The surface covered by this binder is a broad patchwork of helices, strands and loops on a nucleotidyltransferase family protein from Aquitalea. The binder is an 88-residue miniprotein with three helices. All structures and binding outcomes described here are computed, not measured.

Target sequence: MQSNALSLTAEQGVLLDRLDAILSAHPLLSPLLTYLEDVAPDCWLAAGAVRAAVWDHLHGYSPSLPAEIDIVYHATALDAADFEAELEHSLRGRFSQVSAWDIVNQATVHRWIAEATGKHWPPFISLLAALESWPETATAVAVRRSGCSLELIAPFGLDDLFAGVLRHNPARASVAVFHQRVTDKGWLHRWPDLIWHNGT

Starting binder: GEEDVKKFEKQREHTVDFLQKFLDKVNSPESKLSDEKKSDYSEKAKNLLDELDDILDKYKANPDDEELKKKVKEKKEYIVLVFLYAPK

In silico complex, binder last:
Amino acid sequence: MQSNALSLTAEQGVLLDRLDAILSAHPLLSPLLTYLEDVAPDCWLAAGAVRAAVWDHLHGYSPSLPAEIDIVYHATALDAADFEAELEHSLRGRFSQVSAWDIVNQATVHRWIAEATGKHWPPFISLLAALESWPETATAVAVRRSGCSLELIAPFGLDDLFAGVLRHNPARASVAVFHQRVTDKGWLHRWPDLIWHNGT
Amino acid sequence: GEEDVKKFEKQREHTVDFLQKFLDKVNSPESKLSDEKKSDYSEKAKNLLDELDDILDKYKANPDDEELKKKVKEKKEYIVLVFLYAPK
């Protein structure tokens, strides 16, 4: 049975190798990926920390130490809240330079979104499905270490990330939401070579 | 209508609970965010909730107004989907 996930082309394989090199040389993210493989192998480093590492590299900046780190996983297990608290506690002890951790079970987000908004999303069946909902294509990346390899979830591939393109993903977030987020995050100020794609 | 007003008020209560949990984490003794960043998050959360309450108050006064109903929905979804859910 063929997978309907994004296929790795030879071009995507080259970009994954570049990402692996950037992350392997990163003074915080390299040891973080190794630690997560050991203590929480189902958890993936995601979004802003990965994106910033690549955009810093593209701009010739020294690797910045991200202040806030997103970690995602997908589990239907009963004790997700206890797992998140325990993992965060250990991460704070091990990586004291990080200001905030955001560890989110993507399997259950639909429930609290329904409580807060009345909007009934189908439950995400996988991390891939969850990342398909994130507001920018370059944000929708997650990685984990697996031995010598870097594993990737990127429903929109790595092209926009490595091209420095800010592109709206319209799946769940409106264009107004995307525009406000770009402005609020200050991405074009920090990374002036980024290309803001104005279309959907 | 009046039934939608009640639903939005309940949803607002849940949104406030989630915003407060976020701010408790931001402001906890374990947080290493700068005072500037903590203040920025607190101010943004307050402004978003004030905006929601302003629109919700107008909708409660005119519950047949479909444009106000849409604005309540949109503001609430921004708070939940962007401020709280979307990754950094």
């Amino acid at each position: 049975m063929q997978s309907n996930a994004l296929s790795l082309t030879a071009e995507q394989g080259v970009l994954l190798d570049r990402l692996d090199a950037i992350l392997s040389a990163h003074p915080l993210l390299s040891p973080l990926l190794t630690y997560l493989e050991d203590v929480a192998p189902d958890c993936w480093l995601a979004a802003g920390a990965v994106r910033a590492a690549v955009w810093d590299h593209l701009h010739g900046y020294s690797p910045s130490l991200p202040a806030e780190i997103d970690i995602v996983y997908h589990a239907t297990a009963l004790d997700a809240a206890d797992f998140e608290a325990e993992l965060e506690h250990s991460l704070r002890g091990r990586f004291s330079q990080v200001s905030a951790w955001d560890i989110v079970n993507q399997a259950t987000v639909h429930r609290w979104i329904a409580e807060a908004t009345g909007k009934h999303w189908p439950p995400f069946i996988s991390l891939l499905a969850a990342l398909e909902s994130w507001p920018e294509t370059a944000t929708a990346v997650a990685v984990r270490r697996s031995g010598c390899s870097l594993e990737l979830i990127a429903p929109f591939g790595l092209d926009d990330l490595f091209a420095g393109v800010l592109r709206h993903n319209p799946a769940r977030a409106s264009v107004a939401v995307f525009h406000q987020r770009v402005t609020d995050k200050g991405w074009l100020h920090r990374w002036p070579d980024l290309i803001w794609h104005n279309g959907t | 209508g009046e039934e939608d007003v009640k639903k939005f008020e309940k949803q607002r209560e849940h949104t406030v609970d989630f915003l407060q949990k976020f701010l408790d984490k931001v402001n906890s003794p374990e947080s290493k965010l700068s005072d500037e960043k903590k203040s920025d998050y607190s101010e943004k959360a307050k402004n978003l909730l004030d905006e929601l309450d302003d629109i919700l108050d107008k909708y409660k006064a005119n519950p047949d107004d479909e444009e106000l109903k849409k604005k309540v929905k949109e503001k609430k979804e921004y708070i939940v989907l962007v401020f709280l859910y979307a990754p950094k």

On the target, Trp112, Ala116 and Thr117 lie along a helix that meets the binder's first and third helices. A strand region around Glu68, Ala100 and Trp101 faces the binder's middle section, and another helix presents Val177, Gln180 and Asp184. Each mutant is made from the current lead, the best design so far, and compared with it. Substituted positions always belong to the binder.

## Mutant 1: position 18

We begin with phenylalanine 18 to glycine. In the first helix, Phe18 rests against the target's Trp112, Glu115 and Ala116. Compared with the current lead, this substitution is predicted to produce looser binding, and it is dropped.

Gly18 only grazes Trp112, and the binder's Lys76 loses touch with the target's Thr117. Removing the ring probably leaves a nonpolar patch uncovered, and glycine also tends to destabilize helices.

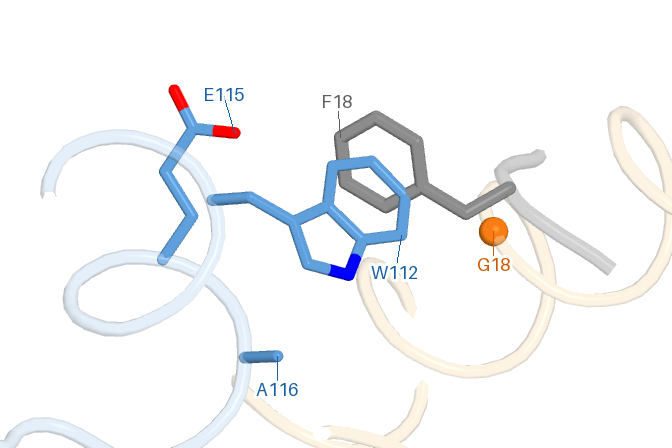
Phenylalanine 18 to glycine beside the target's Trp112, Glu115 and Ala116, with the old side chain gray, the new one orange and target residues blue. Dashes in these pictures mark polar contacts in a single prediction; some don't hold up in repeat predictions, and the text doesn't count them.

## Mutant 2: position 25

Next is lysine 25 to tyrosine. Lys25 forms a salt bridge with the target's Glu88 and a hydrogen bond to the backbone of Trp101. The mutant's predicted grip is far looser than before, so the lead stands.

The binder cannot be placed reliably, which leaves no new contacts to read. A rigid, uncharged ring is presumably a poor replacement for a flexible amine near acidic residues.

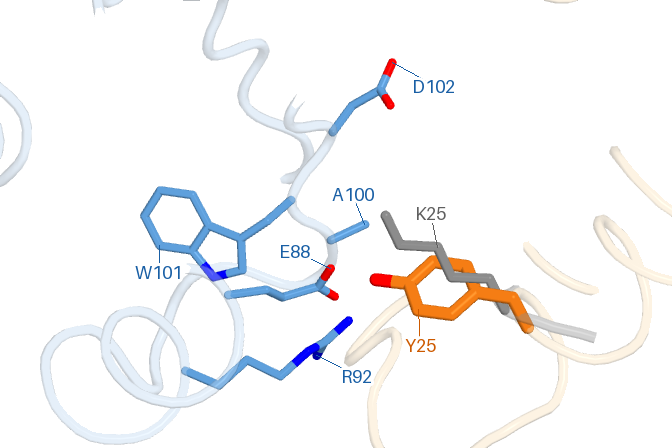
Lysine 25 to tyrosine, with the target's Glu88, Trp101 and Asp102.

## Mutant 3: positions 18, 32, 33 and 41

This mutant combines phenylalanine 18 to aspartate, lysine 32 to arginine, leucine 33 to isoleucine and tyrosine 41 to isoleucine. Phe18 covers the target's Trp112 patch, Lys32 pairs backbones with Ser99, Leu33 contacts Glu68, Ser99 and Ala100, and Tyr41 hydrogen bonds to Glu68. When it comes to this set, predicted binding gets much worse, and none of it is kept.

Again no trustworthy arrangement emerges. A charge on a nonpolar patch and the loss of a tyrosine hydroxyl are both plausible costs, but we cannot separate the substitutions.

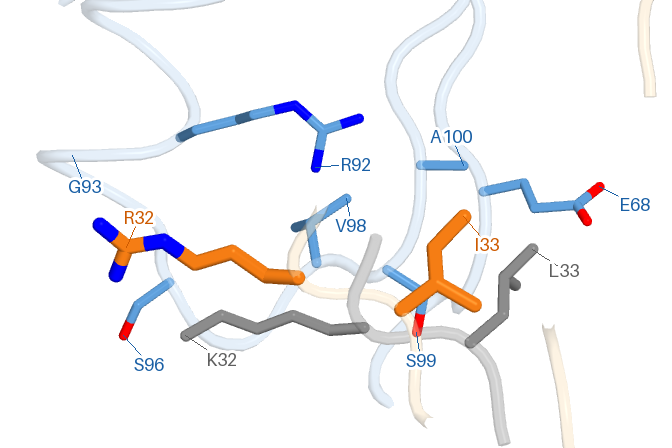
Lysine 32 to arginine and leucine 33 to isoleucine, with the target's Glu68, Ser99 and Ala100.

## Mutant 4: position 30

Consider glutamate 30 to proline, in the loop after the first helix. The backbone of Glu30 hydrogen bonds to the target's Arg92. This substitution is expected to weaken the complex, and it is set aside.

Pro30 has no lasting contact with the target. Other contacts go too, including the bond from the binder's Lys25 to the target's Trp101. Proline restricts the backbone, so it may reshape the loop and disturb neighboring parts of the interface.

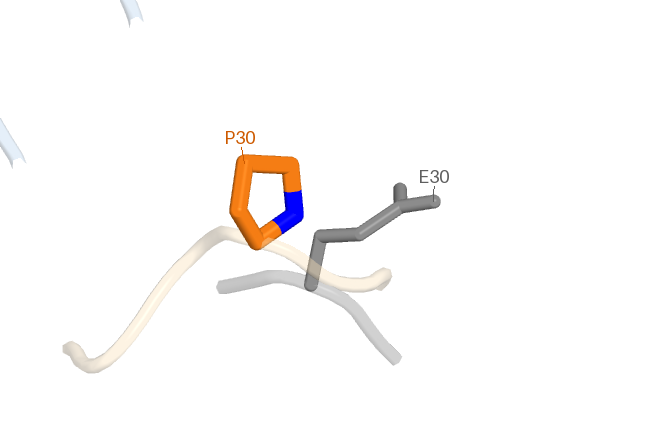
Glutamate 30 to proline in the binder.

## Mutant 5: position 25

Now take lysine 25 to arginine, replacing the side chain that reaches the target's Glu88 and Trp101. In a word, the prediction is worse, so lysine stays.

Arg25 keeps the bond to the Trp101 backbone and makes its salt bridge with Asp102 instead of Glu88. These contacts look reasonable and do not explain the loss. Taken with the tyrosine result, it suggests that both charge and a slender shape matter here.

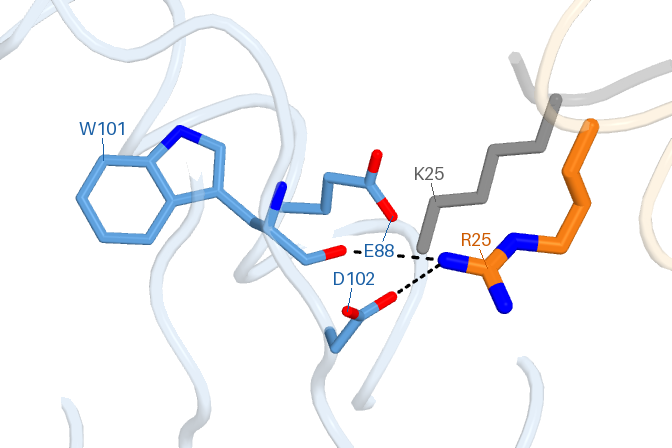
Lysine 25 to arginine, with the target's Glu88, Trp101 and Asp102.

## Mutant 6: position 76

In the third helix we try lysine 76 to leucine. Lys76 leans on the target's Thr117. With this substitution, predicted binding comes out stronger, and the mutant becomes the current lead.

The contacts do not account for the gain. Leu76 makes no persistent contact, and the binder's Lys25 loses its bonds to the target's Glu88 and Trp101. Leucine may help indirectly, perhaps by steadying the binder's own helices.

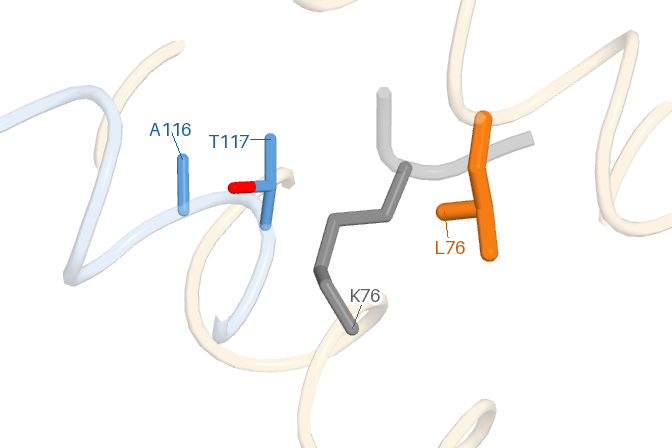
Lysine 76 to leucine, with the target's Ala116 and Thr117.

## Mutant 7: positions 18, 25, 33 and 77

Here we have phenylalanine 18 to leucine, lysine 25 to tyrosine, leucine 33 to tyrosine and glutamate 77 to isoleucine. On the target, Phe18 covers the Trp112 patch, Lys25 just brushes Glu88 and Trp101, and Leu33 meets Ser99 and Ala100. Glu77 hydrogen bonds to Ser174 and touches Val177. Compared with the current lead, the combination is predicted to produce far looser binding, and it is discarded.

No dependable complex is found. Tyr25 gave the same result alone, so it may be sufficient here, and we learn little about the other substitutions.

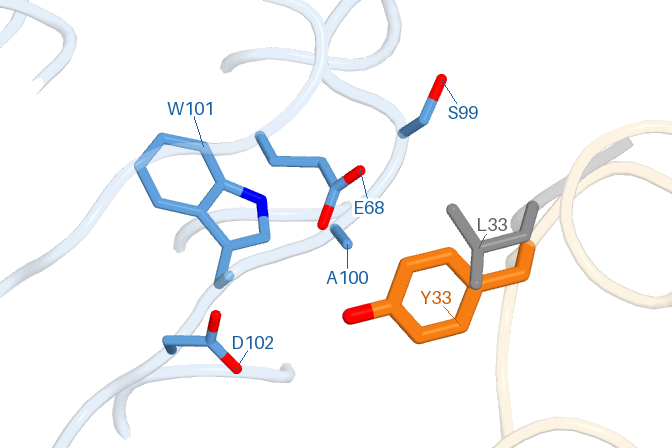
Leucine 33 to tyrosine, with the target's Glu68, Ser99 and Ala100.

## Mutant 8: position 14

The next substitution is histidine 14 to glutamine. His14, in the first helix, lies against the target's Ala116. The mutant's modelled grip is looser than before, and histidine is retained.

Gln14 touches the same alanine, so the contacts offer no clear explanation. A flat ring may simply fit this surface better than a flexible amide.

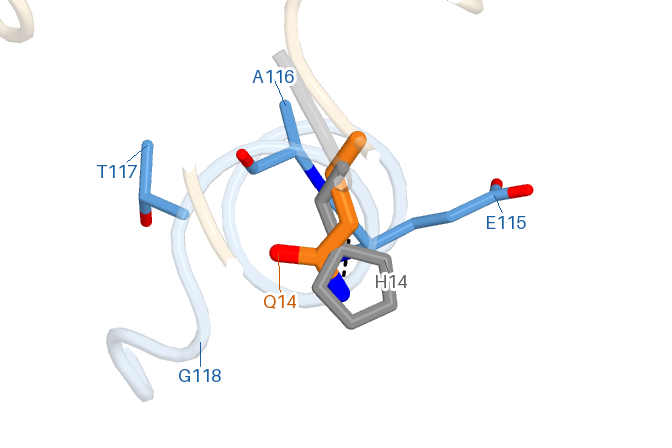
Histidine 14 to glutamine, with the target's Glu115, Ala116 and Thr117.

## Mutant 9: positions 11, 14, 33 and 82

This set is glutamine 11 to asparagine, histidine 14 to glutamate, leucine 33 to methionine and valine 82 to histidine. Gln11 hydrogen bonds to the target's Thr117 backbone, His14 touches Ala116, Leu33 meets Ser99 and Ala100, and Val82 sits against Val177 and Arg181. For these together, predicted binding gets much worse, so the lead is unchanged.

Asn11 touches Ala116 and Thr117 without the hydrogen bond, Glu14 meets Glu115, Met33 shifts to Glu68, and His82 contacts Pro135 and Val177. Despite some gains elsewhere, the binder's Leu84, Tyr85 and Ala86 all lose contacts. Repulsion between glutamates or crowding by His82 could contribute, but neither is isolated.

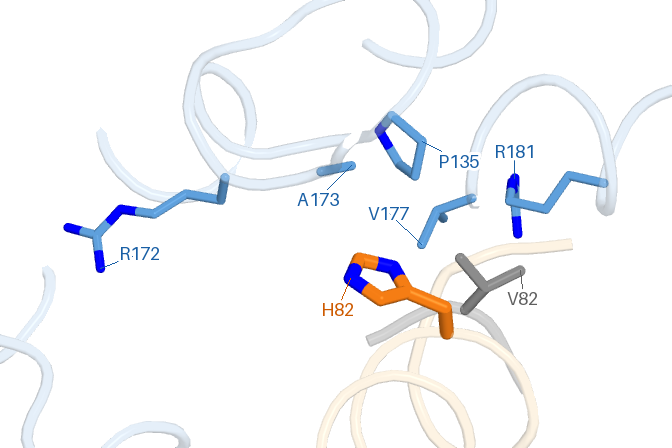
Valine 82 to histidine, with the target's Pro135, Val177 and Arg181.

## Mutant 10: position 18

We return to the ring over the target's Trp112, Glu115 and Ala116, with phenylalanine 18 to asparagine. This substitution is expected to weaken the complex greatly, and it is not kept.

Asn18 makes only glancing contact with Trp112 and Ala116. The binder's Lys25 regains its bonds, but evidently that does not compensate. As with glycine, the likely problem is the loss of a large nonpolar cover.

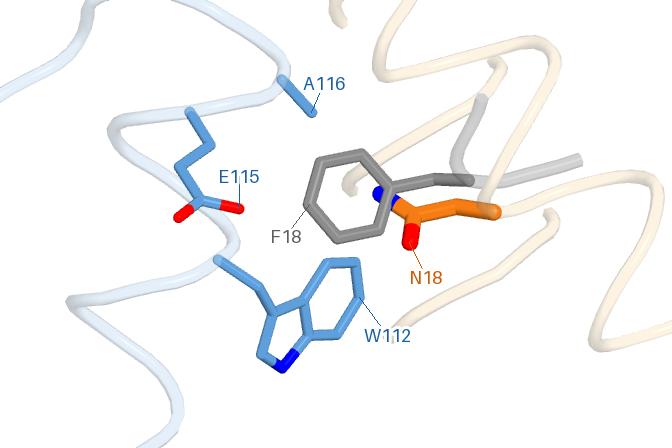
Phenylalanine 18 to asparagine, with the target's Trp112, Glu115 and Ala116.

## Mutant 11: position 44

In the second helix, take lysine 44 to arginine. In the current lead, Lys44 forms a salt bridge with the target's Asp184. Summed up in a word, the predicted result is worse, and lysine remains.

Arg44 hardly reaches Asp184, and the salt bridge is gone. The charge is unchanged, so the likely cause is geometry: the broader guanidinium group may not settle where the amine does.

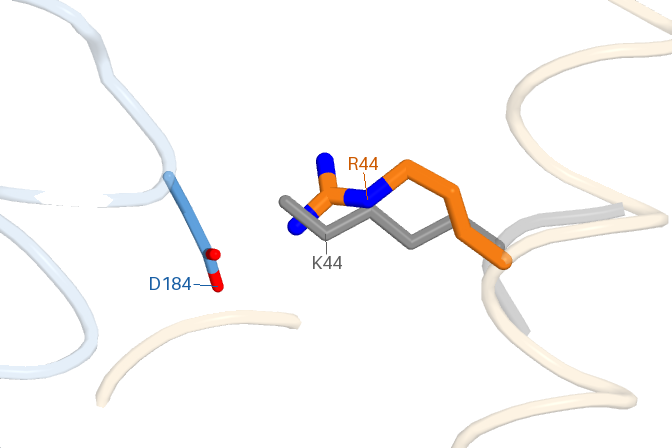
Lysine 44 to arginine, with the target's Asp184.

## Mutant 12: position 87

Near the binder's C terminus comes proline 87 to phenylalanine. Pro87 nestles against the target's Ala47, Asp70 and Trp134, and its backbone hydrogen bonds to Arg181. With phenylalanine, predicted binding comes out stronger. This mutant, which also carries Leu76, is the new lead.

The binder shifts, and Phe87 occupies a different site, against Glu68, Ala100, Trp101 and Asp102. The binder's Lys25 bonds to Glu88 and Trp101 again, while Phe18, Tyr41 and Tyr78 give up some contact. A freer backbone and a large ring probably let the tail cover the target's strands.

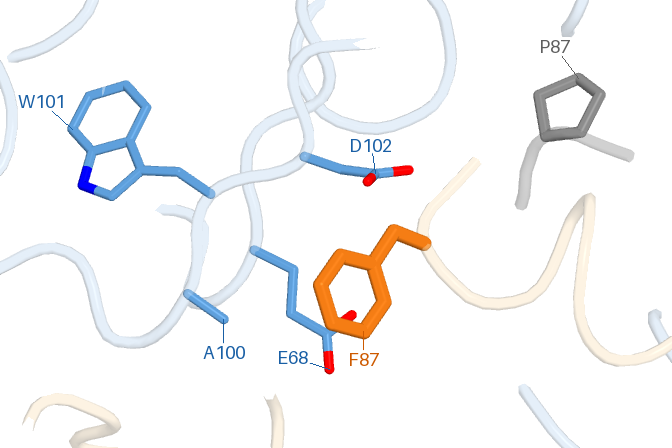
Proline 87 to phenylalanine, with the target's Glu68, Ala100, Trp101 and Asp102.

## Mutant 13: positions 11, 30, 48 and 78

This mutant joins glutamine 11 to tyrosine, glutamate 30 to lysine, leucine 48 to phenylalanine and tyrosine 78 to phenylalanine. Gln11 touches the target's Ala116 and Thr117, and Glu30 lies against Arg92 with a backbone hydrogen bond. Leu48 has no regular partner, and Tyr78 meets Ala176, Val177 and Gln180. Compared with the current lead, the set is predicted to produce tighter binding, and all of it is carried forward.

Tyr11 extends its contact to Gly118, and Phe48 reaches Gln180. Lys30 and Phe78 keep their predecessors' partners. Wider aromatic coverage is a plausible reason, though no single substitution can take the credit.

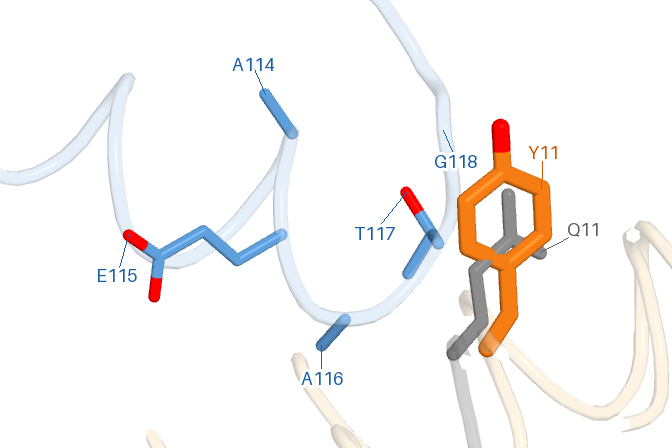
Glutamine 11 to tyrosine, with the target's Ala116, Thr117 and Gly118.

## Mutant 14: position 30

Lysine 30 to glutamate restores the starting residue. Lys30 touches the target's Arg92 and bonds to it through the backbone. The mutant's predicted grip is about as tight as before, so the lead keeps lysine.

Glu30 still touches Arg92, though without the hydrogen bond. Charge seems to matter little here, so Lys30 probably did not drive the previous gain. Proline's cost more likely came from loop shape than from losing this bond alone.

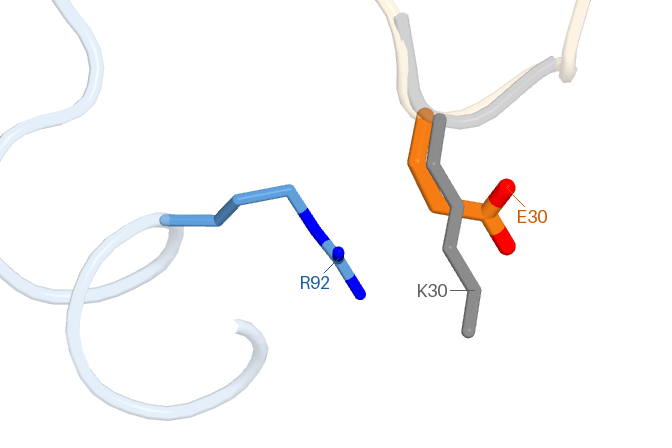
Lysine 30 to glutamate, with the target's Arg92.

## Mutant 15: positions 11, 14, 62 and 77

Here the substitutions are tyrosine 11 to phenylalanine, histidine 14 to arginine, asparagine 62 to aspartate and glutamate 77 to leucine. Tyr11 spans the target's Ala116 to Gly118, and His14 hydrogen bonds to the Glu115 backbone. Asn62 has no stable contact, and Glu77 touches Thr117 and forms a salt bridge with Lys119. When it comes to this set, predicted binding stays about where it was, and the lead is retained.

Phe11 covers the same residues, Arg14 lies against Glu115 and Ala116, Asp62 remains unengaged, and Leu77 touches Lys119. The tyrosine hydroxyl and the salt bridge may be dispensable, although gains and losses could be cancelling.

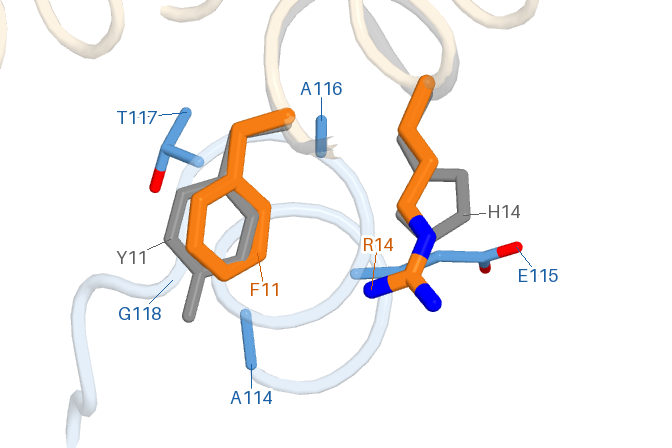
Tyrosine 11 to phenylalanine and histidine 14 to arginine, with the target's Glu115 through Gly118.

## What this target wants

The best design is mutant 13, carrying Tyr11, Lys30, Phe48, Leu76, Phe78 and Phe87. It is predicted to bind far better than the starting binder, with a confidently modelled interface.

Final binder: GEEDVKKFEKYREHTVDFLQKFLDKVNSPKSKLSDEKKSDYSEKAKNFLDELDDILDKYKANPDDEELKKKVKEKLEFIVLVFLYAFK

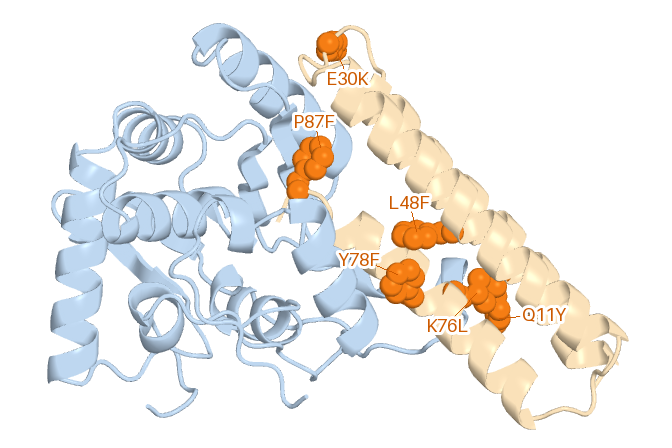
The final complex, with the target pale blue, the binder pale orange and side chains that differ from the start as orange spheres.

The predictions favor aromatic cover at separate sites. The best evidence is for Phe18 on the target's Trp112 and Phe87 on the strands around Ala100 and Trp101. Rings at binder position 11, over the target's Ala116 to Gly118, and at 48 and 78, near Gln180, are supported only as a group. Leucine is preferred to lysine at 76, and histidine to glutamine at 14, for reasons that remain unclear.

Among polar contacts, the predictions favor lysine at 25, which in the final design reaches the target's Trp101 backbone and Asp102, and at 44, opposite Asp184. The binder's Lys32, Tyr85 and Lys88 also make hydrogen bonds to the target, but none was tested alone. Position 30 accepts either charge. The choices to avoid are glycine or a small polar residue at 18, tyrosine at 25, proline at 30, and arginine in place of lysine at 25 or 44.